User: The target is an ATP cone domain-containing protein from Nanosynbacter.

Target sequence: MICIKCFHEKTHVTNSRQNKKCPTTWRRHICNQCGYSFTTYEKPAVPLVVISQDGEKNNFSIGKLILSIARSFNHNEKLAGSYSYDLANTIQDKLIHLHNKPTISSQHIAEITHSTLQNFDQIAALQYAAQHNLIISQRKRRRGRPSFSYSEHDSDHSSLQ

Starting minibinder: SLRRVFIRAAQILAPFMKEGGVELPFRPGKKKSEAENYARAFELLIDYFEEVGDRERLRRARRELREFRREVRAAQ

A model of the two together, with the target as the first chain:
Amino acid sequence: MICIKCFHEKTHVTNSRQNKKCPTTWRRHICNQCGYSFTTYEKPAVPLVVISQDGEKNNFSIGKLILSIARSFNHNEKLAGSYSYDLANTIQDKLIHLHNKPTISSQHIAEITHSTLQNFDQIAALQYAAQHNLIISQRKRRRGRPSFSYSEHDSDHSSLQ
Amino acid sequence: SLRRVFIRAAQILAPFMKEGGVELPFRPGKKKSEAENYARAFELLIDYFEEVGDRERLRRARRELREFRREVRAAQ
Repeated sequence: MICIKCFHEKTHVTNSRQNKKCPTTWRRHICNQCGYSFTTYEKPAVPLVVISQDGEKNNFSIGKLILSIARSFNHNEKLAGSYSYDLANTIQDKLIHLHNKPTISSQHIAEITHSTLQNFDQIAALQYAAQHNLIISQRKRRRGRPSFSYSEHDSDHSSLQ
Repeated sequence: SLRRVFIRAAQILAPFMKEGGVELPFRPGKKKSEAENYARAFELLIDYFEEVGDRERLRRARRELREFRREVRAAQ
């Protein structure tokens, strides 16, 4: 690999380790000419295509994910600054590990993101759910549910002041 | 400031969402405003507290939903 400081064509690897949590290998390099040392991270180049609700296809963007996580910490800017990047990388690694297809729905990303936030900060998880339209009715007792008593009053929310 | 209203709503709601059985949709739902999503979370908890007979939490949740809706309108 070319030296990133002096652009000498020969560097050598002095150490490498595999991350057991995700498919990432890091390597330490030393330049044969200037002695500069640097670290590289080898990840699989697996492109993820995100399919939005309206069927549009876009490449997965870690930047978009970081921003959505940061907005979920409006109650605590220190947590947003300290953890948004690490949380986004954790979610990306989950997407790669759990997903066998080159495409994924935006809804599925949102569900994994919410689940990850739920295990980290419950307030952030709820803010994320509210921002991404993930809040729905209770499901545990919904088979054969009686639903006929709500409809007349639910339509008049503006009048309940 | 809608931001402060939503932060307060999240702080009130978050401790109860697991107990109240809020679940993620497996398919796209109708697009709703962030304000409508918080109001829905309050309604789910009100329904839950009615079902379990927790009258004190039911009264608090109803009051907090009314205050939330008032503050959202005032910020618009």

Expert: Every structure and binding outcome here is computed, not measured.

User: What does mutating the binder's loop residue Leu24 to Phe do?

Expert: Leu24 rests against the target's His114 and Leu134. Predicted affinity increases, and this candidate becomes the template. The binder shifts, with Phe24 meeting the target's His114, Leu126 and Ala129. The larger ring probably covers this mostly nonpolar patch better.

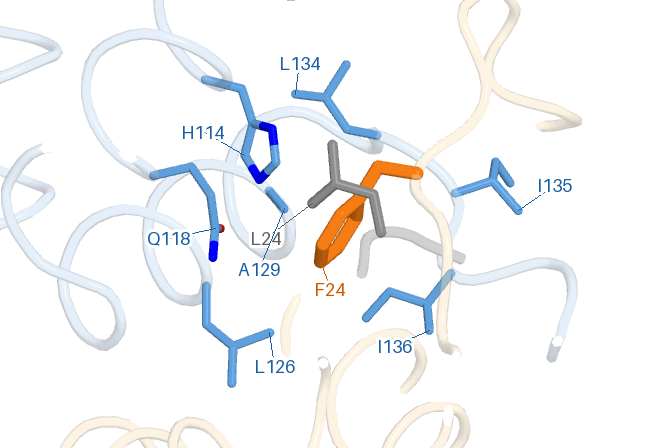
Leu24 to Phe near the target's His114, Leu126 and Ala129, with the old side chain gray, the new orange and target residues blue. Only one of the repeated predictions is pictured each time, with dashes for its possible hydrogen bonds; the text follows the consensus of the predictions, so the two can differ.

User: Next, Ile7 to Val in helix 1 and Arg40 to Leu in helix 2?

Expert: Ile7 contacts the target's Asn74 and His75, while Arg40 grazes Ile136 and Ser137. Predicted binding is improved, so both mutations enter the template. Val7 keeps the same partners, Leu40 meets the target's Ile135, and the binder's Arg3 gains a hydrogen bond to Asn74. Leucine plausibly suits that greasy neighbor, though neither mutation is tested alone.

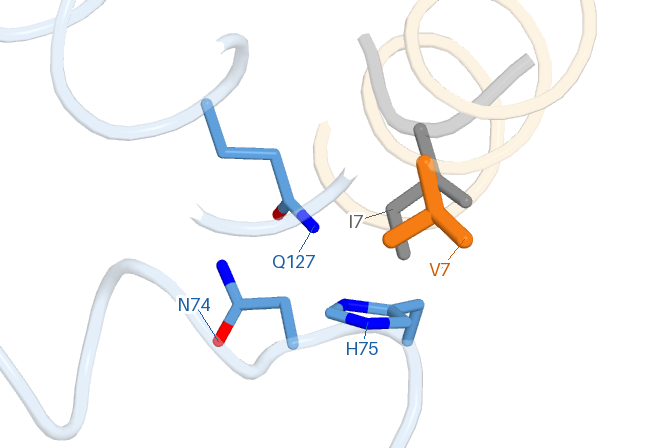
Ile7 to Val beside the target's Asn74 and His75.

User: What about Pro25 to Phe in the loop, with Glu34 to Trp and Asp47 to Val in helix 2?

Expert: Pro25 skims the target, Glu34 lies against its Ala130 and Gln131, and Asp47 forms a salt bridge with its Arg139. This candidate underperforms in silico. Phe25 reaches Ile136, but Trp34 keeps only Gln131 and Val47 loses contact. The broken charge pair may contribute.

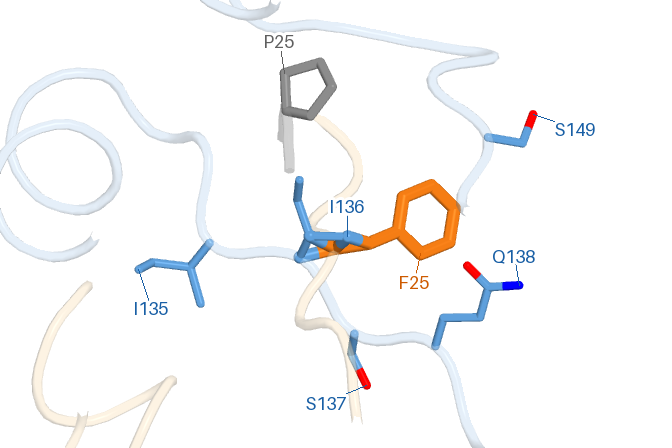
Pro25 to Phe near the target's Ile136.

User: And Gly20 to Asp and Lys32 to Tyr in the loop, with Tyr38 to Trp in helix 2?

Expert: Gly20 brushes the target's Arg139, Lys32's backbone hydrogen-bonds to Asn133, and Tyr38 sits on Leu126 and Ala130. Predicted affinity decreases sharply. Trp38 adds Gln127, but Asp20 has no partner, Tyr32 loses the bond, and helix 1 sheds contacts. The bulkier ring may displace the binder.

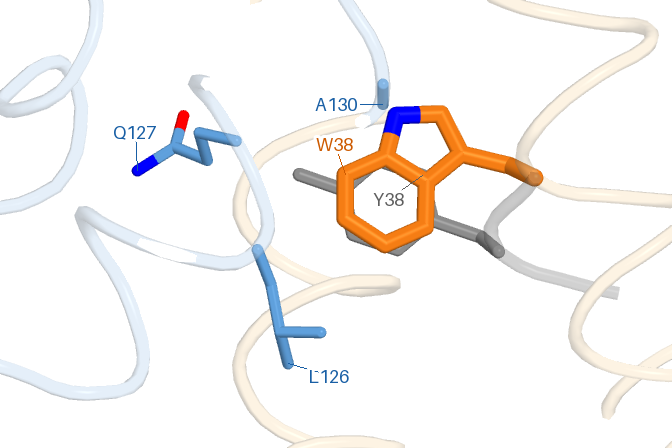
Tyr38 to Trp by the target's Leu126, Gln127 and Ala130.

User: How about Val22 to Ile and Pro25 to Ile, both in the loop?

Expert: Both original residues only graze the target, around Ile136. Predicted binding is essentially unchanged, so the template stays. Ile25 settles on Ile136 while Ile22 loses touch, perhaps an even trade.

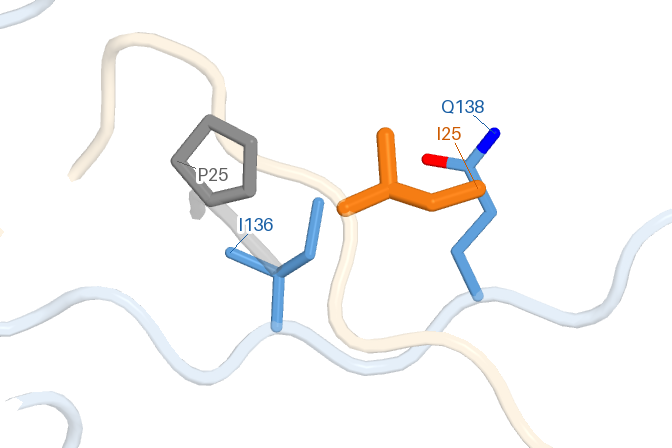
Pro25 to Ile near the target's Ile136 and Gln138.

User: Further along the loop, Phe26 to Trp and Arg27 to Met?

Expert: Phe26 lightly touches the target's Gln107, and Arg27 has no stable partner. The pair is predicted to be harmless, but is not kept. Trp26 lies against the target's Gln53, Gln107 and Glu111, and Met27 against Ile136. These added contacts bring no evident gain.

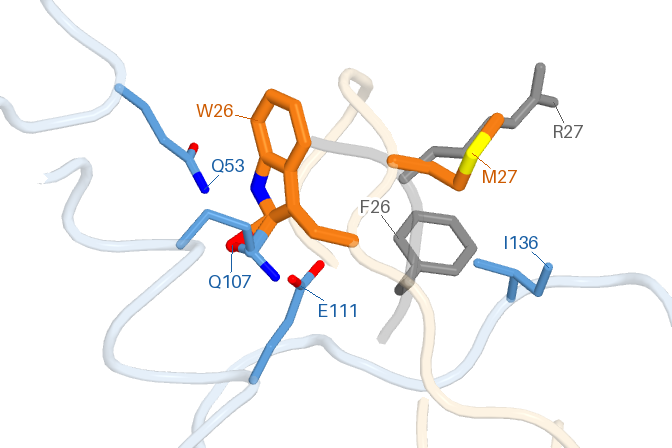
Phe26 to Trp and Arg27 to Met with the target's Gln53, Gln107, Glu111 and Ile136.

User: What of Pro28 to Tyr in the loop, plus Asn37 to Arg and Ala41 to Val in helix 2?

Expert: Pro28 skims the target's Gln53, Asn37 hydrogen-bonds to Asn133 and Ala130's backbone, and Ala41 contacts Ile135. The calculation strongly disfavors this candidate. Tyr28 has no partner, Arg37 loses the Asn133 bond, and Val41 moves to Ala130. Larger side chains may fit poorly on this face of helix 2.

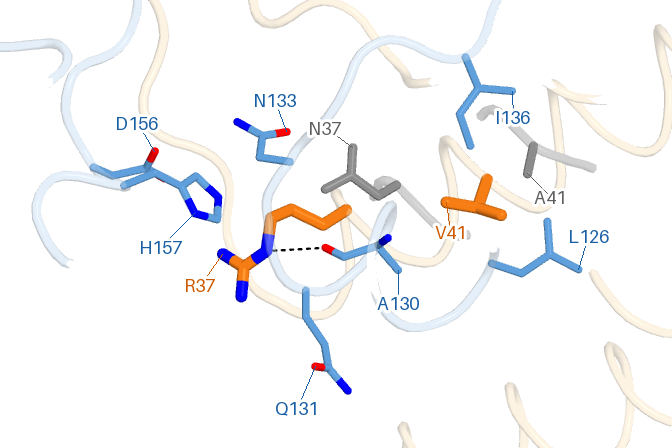
Asn37 to Arg and Ala41 to Val near the target's Ala130 and Asn133.

User: And Glu43 to Pro, within helix 2?

Expert: Glu43 has no lasting target contact. The mutation is predicted to be very harmful. No reliable binding arrangement emerges, probably because proline, lacking a backbone amide hydrogen, disrupts the helix.

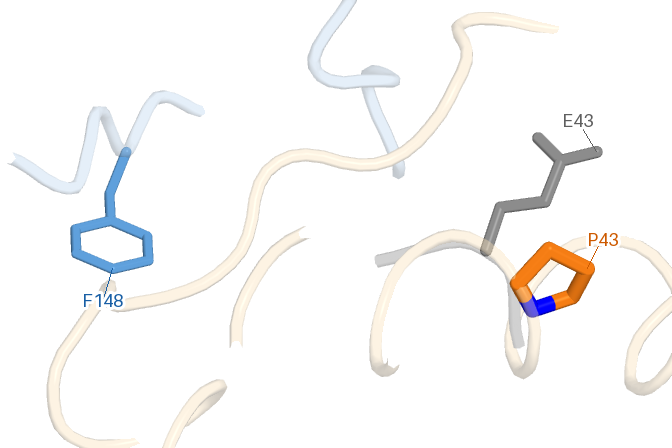
Glu43 to Pro with the target's Phe148.

User: What if the loop takes Phe24 to Leu, Phe26 to Tyr and Lys32 to Tyr?

Expert: Phe24 covers the target's His114, Leu126, Ala129, Leu134 and Ile135. Phe26 brushes Gln107, and Lys32's backbone bonds to Asn133. Predicted binding is reduced. Tyr26 hydrogen-bonds to Gln53 and Tyr32 keeps the backbone bond, but Leu24 retains only His114 and Ile135. Losing that ring is a likely cause, consistent with the first candidate.

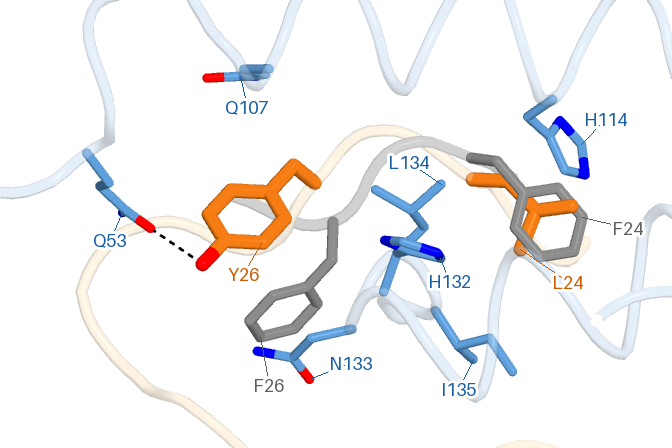
Phe24 to Leu and Phe26 to Tyr near the target's Gln53, His114 and Ile135.

User: How does Leu44 to Ile in helix 2 fare?

Expert: Leu44 leans on the target's Ser137. Predicted affinity holds about level, leaving the template as it is. Ile44 touches the same serine, as might be expected of a similarly sized side chain.

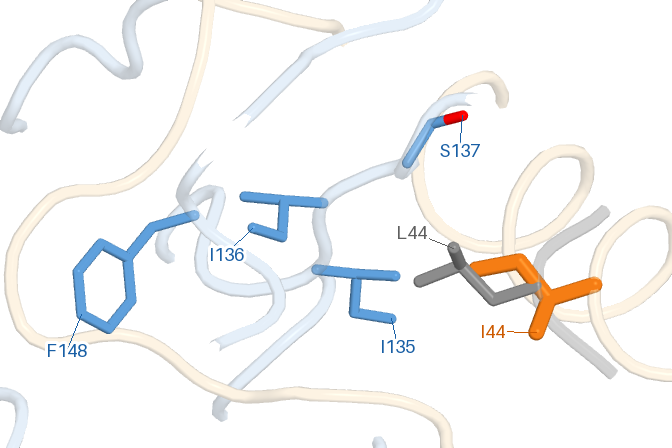
Leu44 to Ile beside the target's Ser137.

User: And Arg59 to Glu in helix 3?

Expert: Arg59 makes no steady contact with the target. The charge reversal is predicted to be harmless and is not adopted. Glu59 also stays clear, which probably explains the indifference.

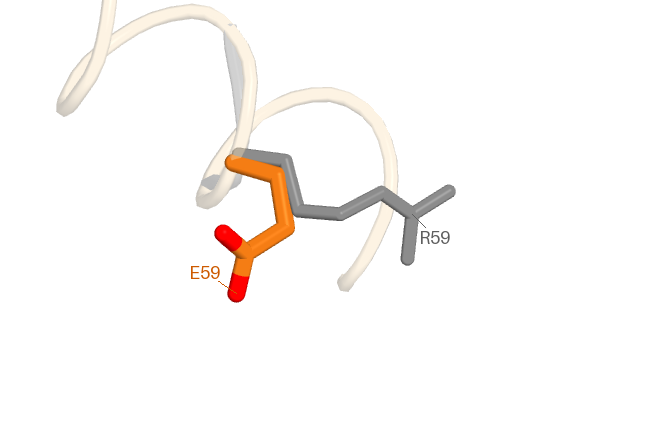
Arg59 to Glu, with no target residue close enough to draw.

User: What about Pro15 to Glu in helix 1 and Leu40 to Phe in helix 2?

Expert: Pro15 grazes the target's Gln122, and Leu40 rests on Ile135. The calculation has no real preference, so the template stands. Glu15 has no partner, while Phe40 adds Ile136. The binder's Phe26 gains contacts as helix 1 loses some, and these may cancel.

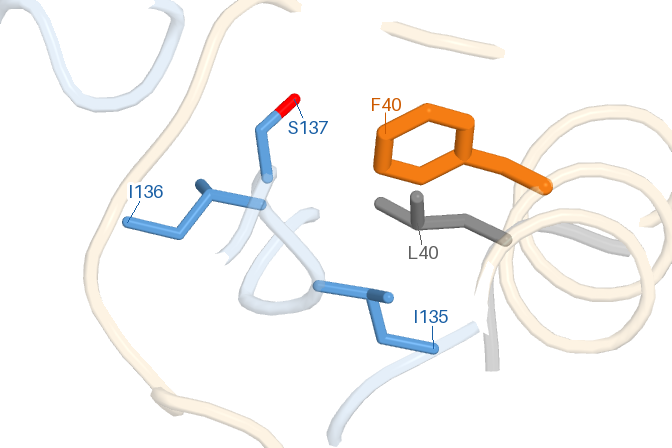
Leu40 to Phe by the target's Ile135 and Ile136.

User: Next, Lys32 to Arg in the loop, with Glu34 to Asp and Leu44 to Thr in helix 2?

Expert: Lys32's backbone bonds to the target's Asn133, Glu34 contacts Ala130 and Gln131, and Leu44 contacts Ser137. This candidate outperforms the template in silico and replaces it. Arg32 adds a hydrogen bond to Ile135's backbone, Asp34 keeps Gln131, and Thr44 only skims the surface. The binder shifts, and Phe26 takes over the target's His114 from Phe24. Arginine's reach may help, but the credit cannot be divided.

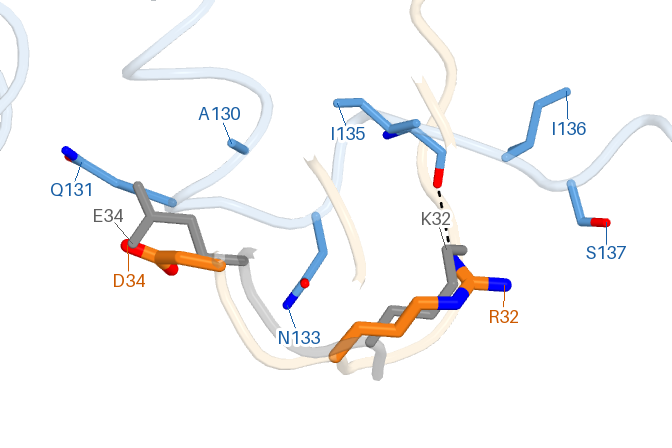
Lys32 to Arg and Glu34 to Asp near the target's Gln131, Asn133 and Ile135.

User: Then Leu13 to Phe in helix 1 and Arg32 to Asn in the loop?

Expert: Leu13 touches the target's Leu126, and Arg32 bonds to Asn133 and Ile135. Predicted affinity decreases steeply. Phe13 stays on Leu126, but Asn32 loses the Ile135 bond and the binder's Phe26 leaves Leu126 and Ala129. Asparagine may be too short, or Phe13 may crowd the patch.

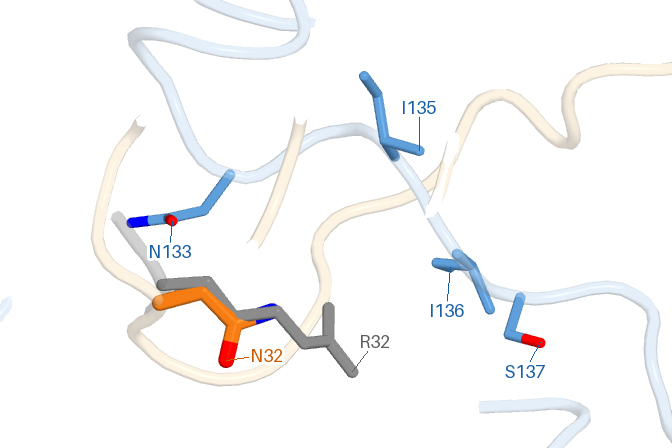
Arg32 to Asn near the target's Asn133 and Ile135.

User: And the loop mutations Arg27 to Ile and Lys31 to His?

Expert: Arg27 now makes backbone-to-backbone hydrogen bonds with the target's Leu134 and Ile135 and lies on Ile136. Lys31 forms a salt bridge with Asp54. The pair is strongly disfavored by the calculation. Both new residues merely brush the target, and either lost anchor could matter.

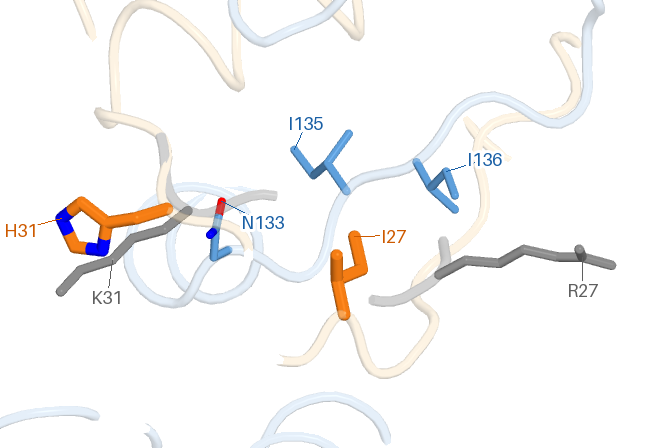
Arg27 to Ile and Lys31 to His near the target's Asn133, Ile135 and Ile136.

User: What about Ala10 to Thr in helix 1 and Pro25 to Thr in the loop?

Expert: Ala10 sits against the target's Leu126 and Gln127, while Pro25 grazes Leu134, Ile136 and Gln138. Predicted binding is greatly reduced. Thr10 adds Ile123 and Thr25 makes a backbone bond with Ser137, but the binder's Phe26 loses Leu126. Position 10 may have little room, or the loop may now need proline's stiffness.

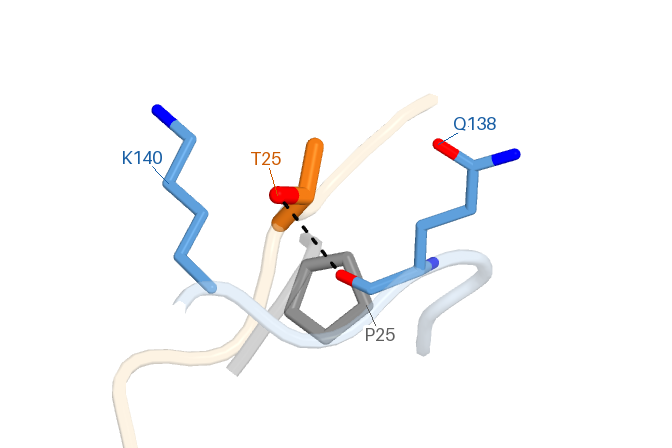
Pro25 to Thr near the target's Gln138 and Lys140.

User: How about Tyr38 to Phe and Glu51 to Pro in helix 2?

Expert: Tyr38 contacts the target's Ala130, and Glu51 has no partner. Predicted binding barely moves, and neither is kept. Phe38 touches Gln127 and Ala130, suggesting the hydroxyl is dispensable. Pro51 remains out of contact and is probably tolerated because it lies near the helix's end.

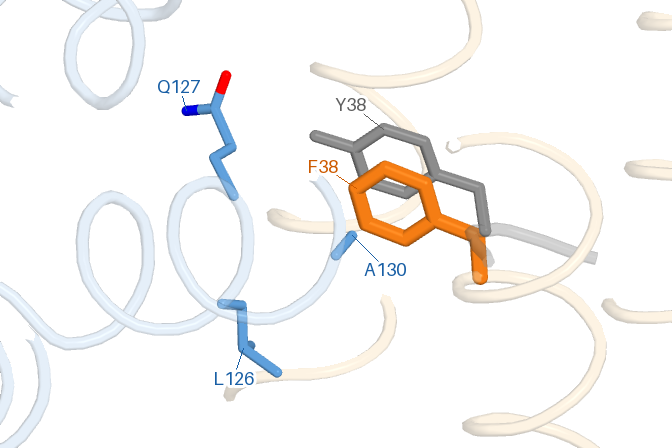
Tyr38 to Phe by the target's Gln127 and Ala130.

User: And Arg27 to Ile alone?

Expert: Arg27 pairs its backbone with the target's Leu134 and Ile135 and rests on Ile136. The mutation is predicted to be very harmful, even with Lys31 intact. Ile27 still touches Ile136, but the backbone bonds vanish. Its branching close to the backbone may disfavor the loop shape they require.

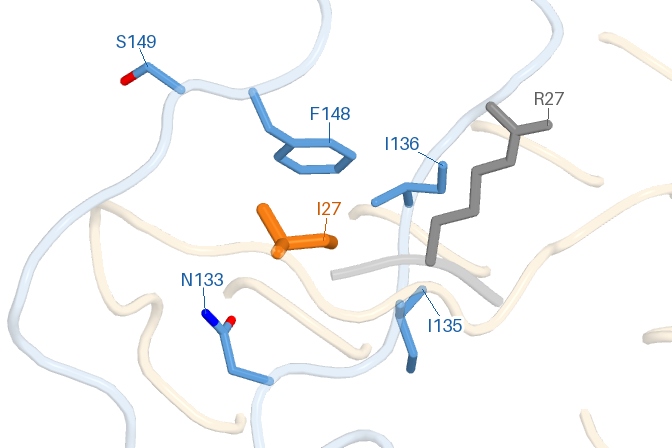
Arg27 to Ile near the target's Ile135 and Ile136.

User: Which design is best overall?

Expert: It carries Ile7 to Val, Leu24 to Phe, Lys32 to Arg, Glu34 to Asp, Arg40 to Leu and Leu44 to Thr. It far outperforms the start in silico, with a confidently predicted interface.

Final sequence: SLRRVFVRAAQILAPFMKEGGVEFPFRPGKKRSDAENYALAFETLIDYFEEVGDRERLRRARRELREFRREVRAAQ

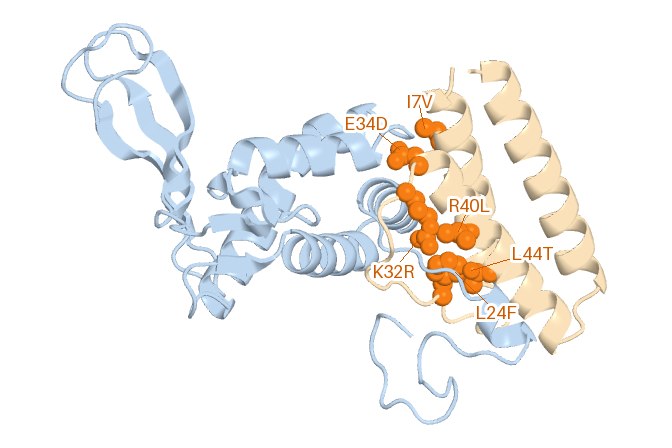
The final complex, with the target pale blue, the binder pale orange and side chains that differ from the start as orange spheres.

User: So what does this target want from a binder?

Expert: The predictions favor nonpolar cover around the target's Leu126, supplied by the binder's Ala10, Leu13, Met17 and Phe26. An aromatic ring belongs by the target's His114 and Ala129, first from Phe24 and finally from Phe26. Along the target's Asn133 to Ile136, they favor a loop that hydrogen-bonds to the backbone, with arginines at binder positions 27 and 32.

In helix 2, the best model has compact, polar Asn37 bonding to the target's Ala130 and Asn133, with Tyr38 on Ala130. At the edges, the binder's Arg3 and Lys31 pair with the target's Glu77 and Asp54.

The predictions argue against isoleucine at position 27 and proline in the middle of helix 2. Less certainly, since those mutations come in groups, they discourage extra bulk at positions 10, 13, 37, 38 and 41, and a short side chain at 32.